The target is a thiol-disulfide isomerase/thioredoxin from Paludibacterium.

Target sequence: MPHPQRLSPARLLACSLALLANFALAGPLDQAAFTDLAGRQVHLTDLRGKTVLVNFWGTWCGPCRKEMPMLNAMRQKWRGRNVEVVGIALDEKKPVQQFIQQQKINYPIWLGDENTTDLLPQLGNPAISVPFTLLIDKNGAILQRWVGEVSEASLKKALSSPAK

Starting minibinder sequence: MLELMKEILEFIERNAGNSEEVRELIEEFLKKFRKHFRQLMRHVRLILKSNLSDDEVEERIENLFYVFQYRMRQRFRKLKREVRRALR

Folding the sequences together gives this model.
């Protein structure tokens, strides 16, 4: 009579500890889940290996709307330098889709959820305001933070010297 | 904001008399609402004490209220899902 193969208690414990250790080493931004506009769950860890500019925004936010065409143009310039831009909207899907279509925003736009705004104080935005922008290196380290509008000059400086 | 608050109050009125589990879910939601509202008002007071122009004060306060409305709408959606699950 064949018996089921059973993992030893030590192997089960080791697997559990390894999973917990990996989870404990990931920062809160890496653990955060977002939803793309097709309804799929996505994470910033999906973009590991790239320099990523993460922009938190909403269609109701005037300064956000003003800076987004510049972010779109900068992404186009830096596409060959392994740089990506991601917008995380604190907003509803439909107005987001309408805005990005009208403004011809070509970079990925993800939607937040009930946990997204709790993340912002941990990332250096205690007021939980937008726009809020992070520059993240290829390994997931946060290199720079902008609370409020980002100037083109500041962005060019940061992207031209990503590893100080 | 008024529309969201109306929706929340109507939902609570409709469901508060159900089970103890539903009442506990509503109480936890209201606890988080009060906490987030206190946090919001703390930052509003800091902005009002600043040396910013009236226009800049208004813009920053509007930003905070829009984010708060977004936070509470997302949590309210979660509450509605939890209550539906509890009523099955």
């Amino acid at each position: 009579m064949p018996h089921p193969q059973r993992l030893s208690p030590a192997r089960l414990l080791a697997c559990s500890l390894a999973l917990l250790a990996n989870f404990a080493l990931a920062g809160p931004l890496d653990q955060a889940a977002f939803t793309d506009l097709a309804g799929r769950q996505v994470h910033l860890t999906d973009l590991r290996g790239k320099t990523v500019l993460v922009n938190f925004w909403g269609t109701w936010c005037g300064p956000c709307r003003k800076e987004m065409p510049m972010l779109n143009a900068m992404r186009q310039k830096w596409r060959g330098r392994n740089v990506e831009v991601v917008g995380i909207a604190l907003d509803e899907k439909k107005p987001v889709q309408q805005f990005i279509q009208q403004q011809k925003i070509n970079y990925p736009i993800w939607l937040g959820d009930e946990n997204t705004t709790d993340l912002l104080p941990q990332l250096g935005n205690p007021a939980i305001s937008v726009p809020f922008t992070l520059l993240i290196d290829k390994n997931g380290a946060i290199l720079q933070r902008w609370v409020g509008e980002v100037s083109e000059a500041s962005l060019k400086k940061a992207l031209s010297s990503p590893a100080k | 904001m008024l529309e969201l608050m109306k929706e929340i109050l109507e939902f609570i009125e409709r469901n508060a008399g159900n089970s103890e589990e539903v009442r506990e879910l509503i109480e936890e939601f209201l606890k988080k609402f009060r906490k987030h509202f206190r946090q919001l008002m703390r930052h509003v007071r800091l902005i009002l004490k600043s040396n910013l122009s009236d226009d800049e004060v208004e813009e920053r306060i509007e930003n905070l209220f829009y984010v708060f409305q977004y936070r509470m709408r997302q949590r309210f959606r979660k509450l509605k899902r939890e209550v539906r699950r509890a009523l099955r």

The structures and binding outcomes here are all predictions, with no measured affinities behind them.

What does K32E, a charge reversal in the binder's second helix, do to the starting design? It is predicted to be neutral, and the start remains the running best. Neither the lysine nor the glutamate keeps in touch with the target, which may be why the charge matters little. Binder R75 gains a hydrogen bond to the backbone of target E114, without evident benefit.

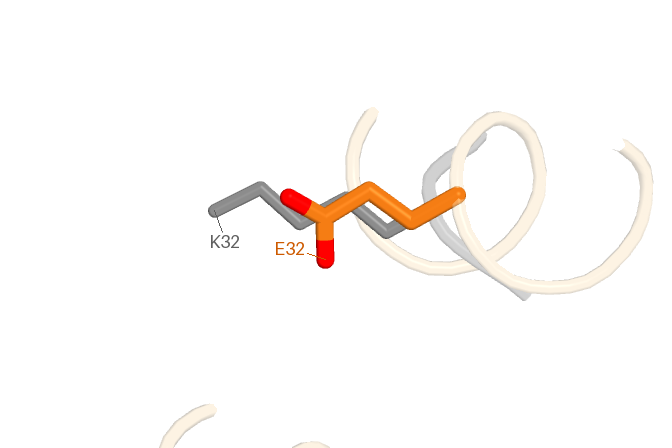
The K32E site has no target residue near enough to draw; close-ups show the old side chain in gray, the new one in orange and target residues in blue. Here and below, any dashes link polar atoms that lie close in one sampled model; the text counts only contacts that most of the models share.

How does the binder respond to Y70W/Q74F/R77A/K78Y, all in its third helix? This design is predicted to bind far worse and is dropped. In the running best, Y70 lies against target L90, D91 and T117 and hydrogen-bonds to the backbone of G112 and D113. Binder Q74 rests on target D113 and E114, binder K78 touches E114, and binder R77 forms a salt bridge with target E92.

After the swaps, the binder cannot be placed reliably on the target. Bulky rings and a lost positive charge plausibly suit these acidic loops poorly, but no single swap can be blamed.

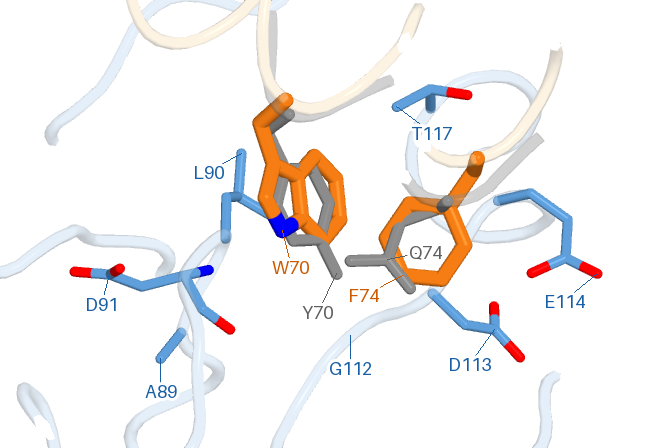
Y70W and Q74F are shown with target A89, L90, D91, G112, D113, E114 and T117.

What follows from Y66Q, also in the third helix? It is predicted to bind better and becomes the running best. Both the tyrosine and the glutamine lie against target W60, so this contact does not need a second aromatic ring. A slimmer, more flexible side chain may settle more easily beside the tryptophan, though the contacts alone do not explain the gain.

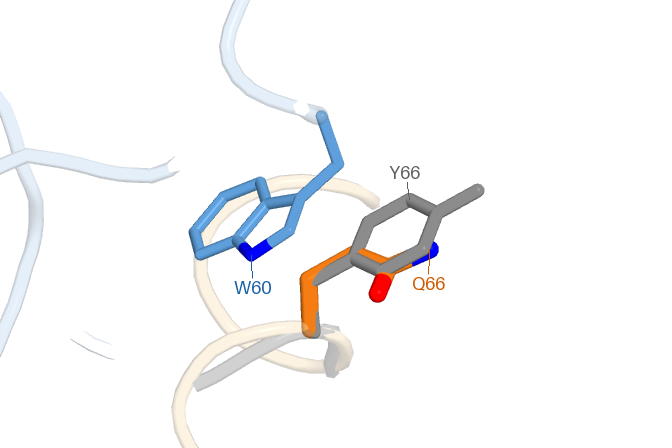
Y66Q is shown beside target W60.

How does H43F/N63V/V67Y/Y70M compare with the running best? It is strongly disfavored by the calculation and is not kept. Before the swaps, binder H43 in the second helix touches target A127, binder N63 hydrogen-bonds to the backbone of target V130, and binder V67 sits against target W60 and I128.

The new design has no trustworthy binding position. It gives up polar groups at 43 and 63, adds bulk at 67 and removes the ring at 70. Any of these could disturb the fit, and their effects cannot be separated.

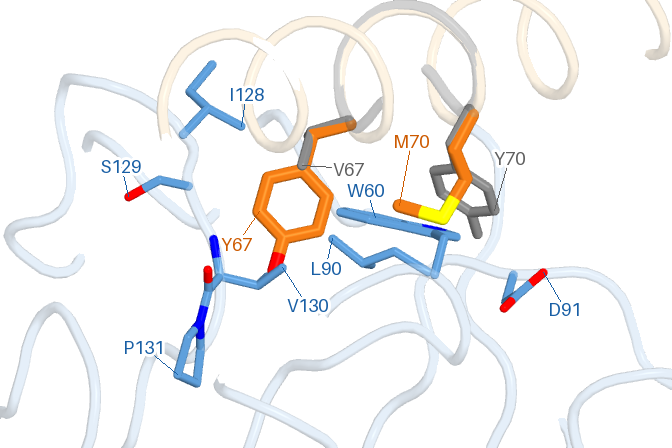
V67Y and Y70M, laid onto the earlier design's pose, are shown with target W60, L90, D91, I128, S129, V130 and P131.

What happens when Y70F removes just the hydroxyl from the binder's tyrosine? The design scores about level with the running best, which stays. Phenylalanine loses the hydrogen bonds to the backbone of target G112 and D113, yet still touches both, along with L90, D91 and T117. The ring's fit therefore seems to matter more than the hydroxyl.

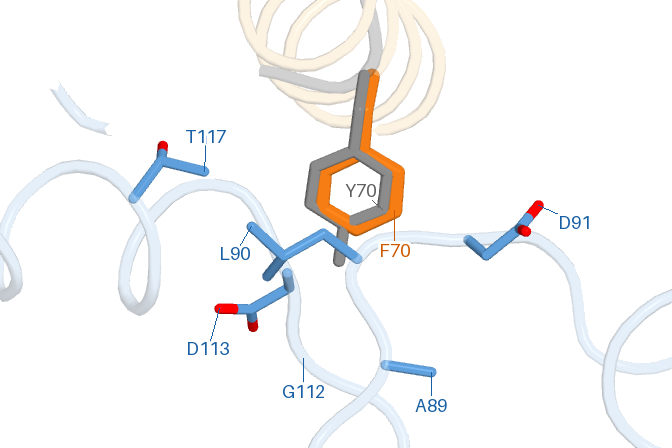
Y70F is shown among target A89, L90, D91, G112, D113 and T117.

What comes of F37L/L48R/R71A/R75H, spread over the second and third helices? The design is a better predicted binder, and all four swaps are carried forward. Binder positions 37 and 48 make no lasting contact with the target before or after. Both replaced arginines had salt bridges to target D118. Binder A71 still touches target T117, without the arginine's hydrogen bond, while binder H75 leans on target E114 and hydrogen-bonds to its backbone.

Target D118 finds new partners in binder K32 and H36, and binder N63 moves from target V130 to W60. Shorter side chains may let the helices settle differently, but the credit belongs to the set as a whole.

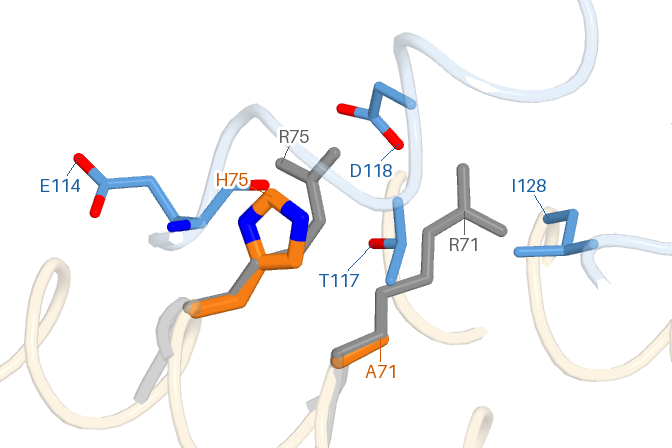
R71A and R75H are shown with target E114, T117, D118 and I128.

What about L64R, which gives a third-helix position a positive charge? It is predicted to be beneficial and joins the running best. The leucine touches target A127 and S129, whereas the arginine lies against target I128. It forms no salt bridge, so its long hydrocarbon stem may be the useful part.

Other contacts shift too. Binder H43 gains contact with target I128 and a hydrogen bond to the backbone of P126, while binder V67 leaves I128. Binder K35 replaces K32 and H36 as the partner of target D118. The gain may reflect this wider rearrangement.

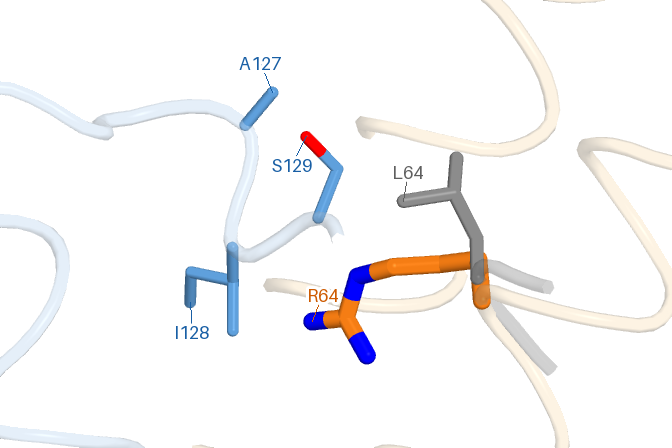
L64R is shown with target A127, I128 and S129.

How does Q74I fare, farther along the same helix? It is predicted to bind worse, so the glutamine stays. Isoleucine still touches target D113 and E114, but binder Y70 loses its close fit against target G112, and binder A71 loses target T117. A side chain that branches close to the backbone may keep the helix from seating against this loop.

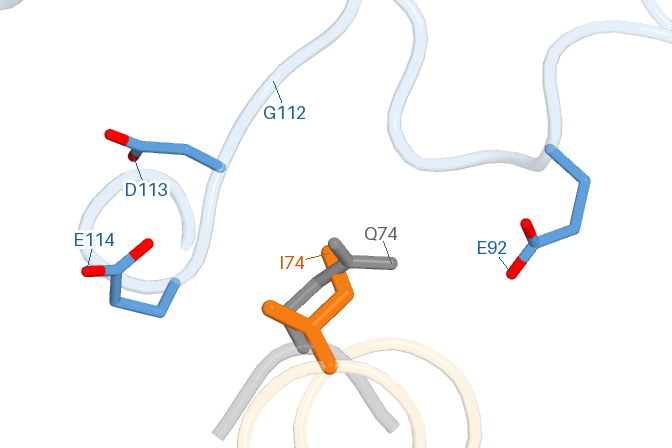
Q74I is shown with target E92, G112, D113 and E114.

What does Y70F do now that its surroundings have changed? It is again predicted to be neutral, and the tyrosine is retained. The backbone hydrogen bonds to target G112 and D113 disappear, while the ring stays against those residues and L90, D91 and T117. Agreement in two settings strengthens the inference that the hydroxyl is dispensable.

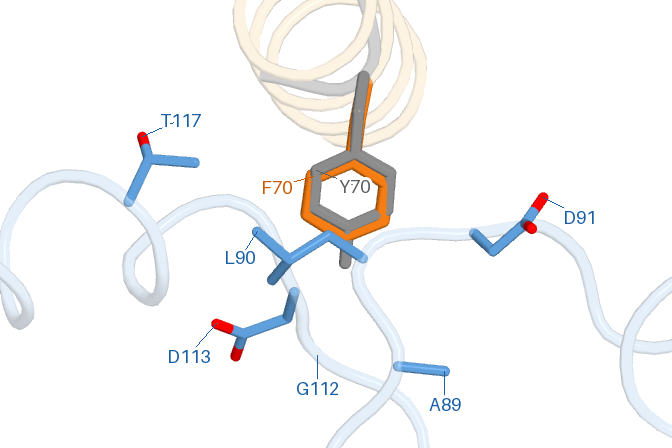
Y70F in the updated binder is shown with target A89, L90, D91, G112, D113 and T117.

Where does Q74M leave the binder? It scores about the same as the running best and is not adopted. Methionine touches target D113 and E114 just as glutamine does. Since methionine and isoleucine are both nonpolar, the earlier penalty probably comes from shape, with a long, flexible side chain fitting where a stubby, branched one does not.

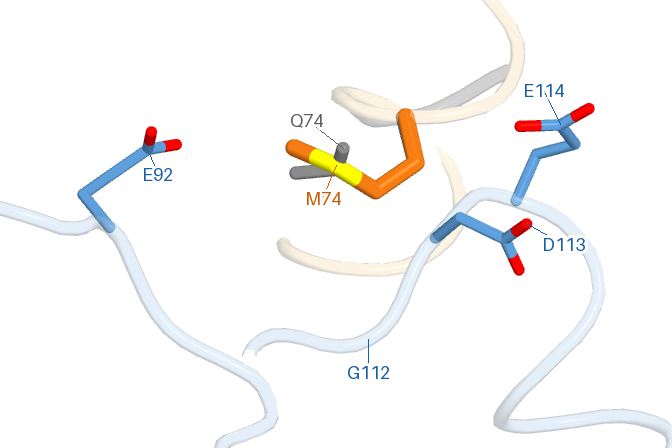
Q74M is shown with target E92, G112, D113 and E114.

What is the effect of N15Y, in the binder's first helix? The calculation neither favors nor disfavors it, and the running best stands. Neither residue engages the target, so the added ring apparently has nothing to offer the interface.

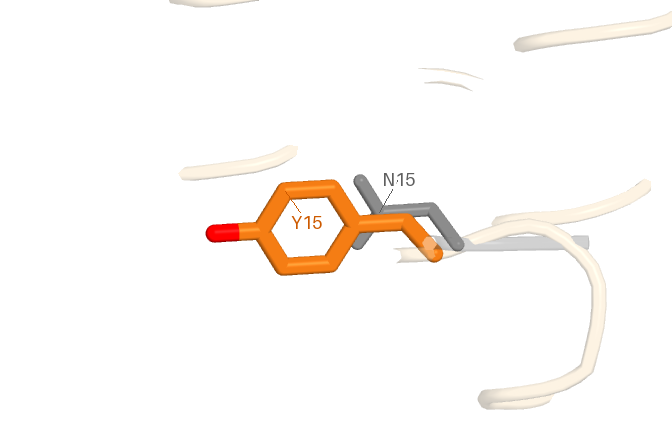
The N15Y site is shown, with no target residue close enough to draw.

How does F29V, in the second helix, affect the design? It is predicted to bind about as well and is left out. Both side chains stay clear of the target, and the loss of bulk makes no evident difference to predicted binding.

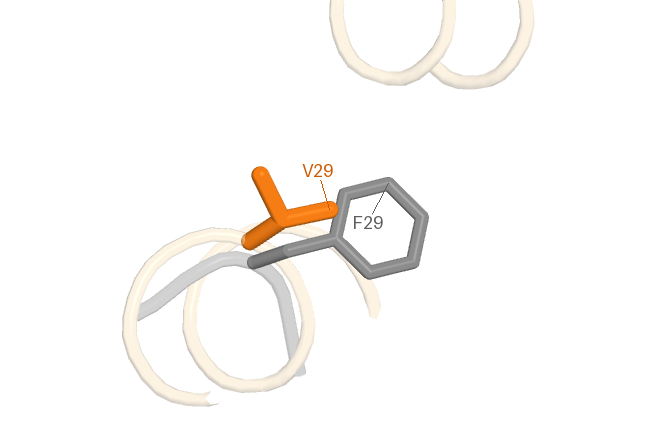
The F29V site is shown, with no target residue within drawing range.

What does N63P/R64N/H75G/R81I do along the third helix? It is a far poorer predicted binder and is discarded. Binder P63 only grazes target W60, and binder N64 trades the arginine's hold on target I128 for a faint touch on A127. Binder G75 loses the hydrogen bond and most of the contact with target E114, and binder I81 loses an already marginal contact there.

Binder V67 and Y70 also pull away from target L90 and G112, respectively. Proline and glycine both tend to destabilize helices, which could compound these losses, but the individual contributions are unknown.

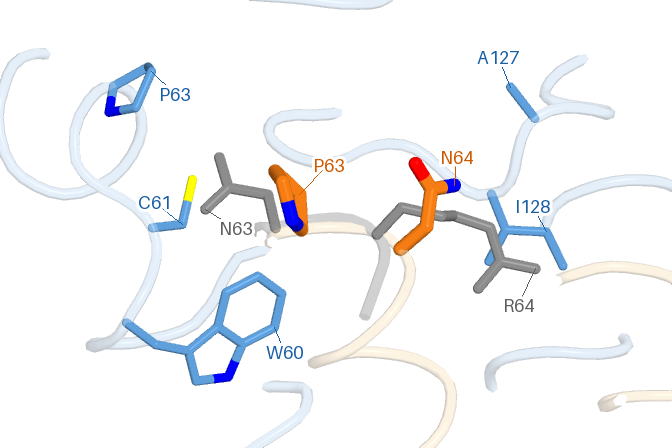
R64N and N63P are shown with target W60, C61, P63, A127 and I128.

How does the calculation treat Y70H/A71G/R73A/K78Y? The design scores far below the running best and is set aside. Binder H70 keeps target L90 and D91 and hydrogen-bonds to the D91 backbone, but no longer reaches G112, D113 or T117. Binder G71 only brushes target T117, binder A73 lacks the arginine's salt bridge to target E92, and binder Y78 touches target E114 as the lysine did.

At target D118, a hydrogen bond from binder H36 replaces the K35 salt bridge, and binder Q39 gains contact with target I128. These additions apparently cannot offset a thinner central interface, though no swap is tested alone.

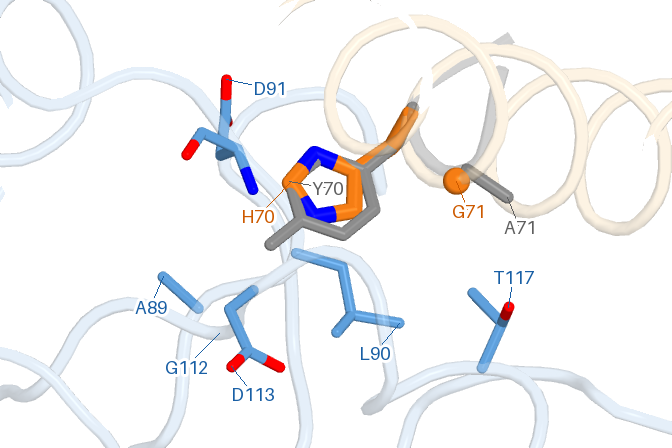
Y70H and A71G are shown with target A89, L90, D91, G112, D113 and T117.

What results from K35M/E59F/Q66E/R81K? The set is predicted to be neutral and is not carried forward. Binder M35 gives up the salt bridge to target D118, and binder K81 loses the arginine's slight touch on target E114. Binder F59 and E66 keep their predecessors' contacts with target P63 and W60, respectively, while binder Q39 gains target I128. These positions may be tolerant, or gains and losses may cancel.

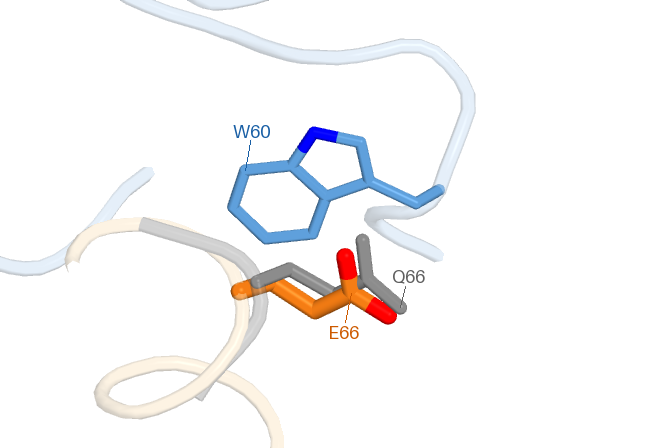
Q66E is shown beside target W60.

The best design overall carries F37L/L48R/L64R/Y66Q/R71A/R75H. It is predicted to bind far better than the start, with a confidently modelled interface.

Final sequence: MLELMKEILEFIERNAGNSEEVRELIEEFLKKFRKHLRQLMRHVRLIRKSNLSDDEVEERIENRFQVFQYAMRQHFRKLKREVRRALR

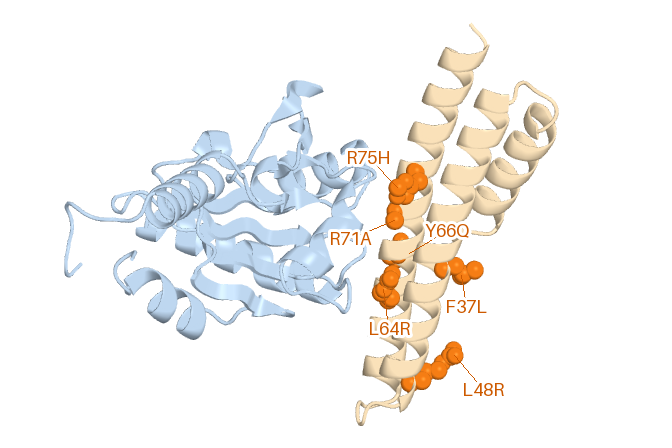
The final complex shows the target in pale blue, the binder in pale orange and the side chains that differ from the start as orange spheres.

For this target, the predictions favor an intact third helix with a tyrosine or phenylalanine at binder position 70, set among target L90, D91, G112, D113 and T117. Beside target W60, they favor glutamine over tyrosine at binder 66, with N63 and V67 completing the contact. At target I128 they favor arginine over leucine at binder 64, while binder H43 hydrogen-bonds to the backbone of target P126 and A127.

Along the target's acidic loops, the favored design has a small A71 against T117, H75 and K78 against E114, and R73 and R77 paired with E92. Binder position 74 suits a flexible glutamine or methionine, and isoleucine is best avoided there. Salt bridges from binder 71 and 75 to target D118 appear dispensable. The calculation strongly disfavors combinations that replace the ring at 70 with tryptophan, methionine or histidine, or that put proline or glycine in the binding helix, although those swaps are only seen in groups.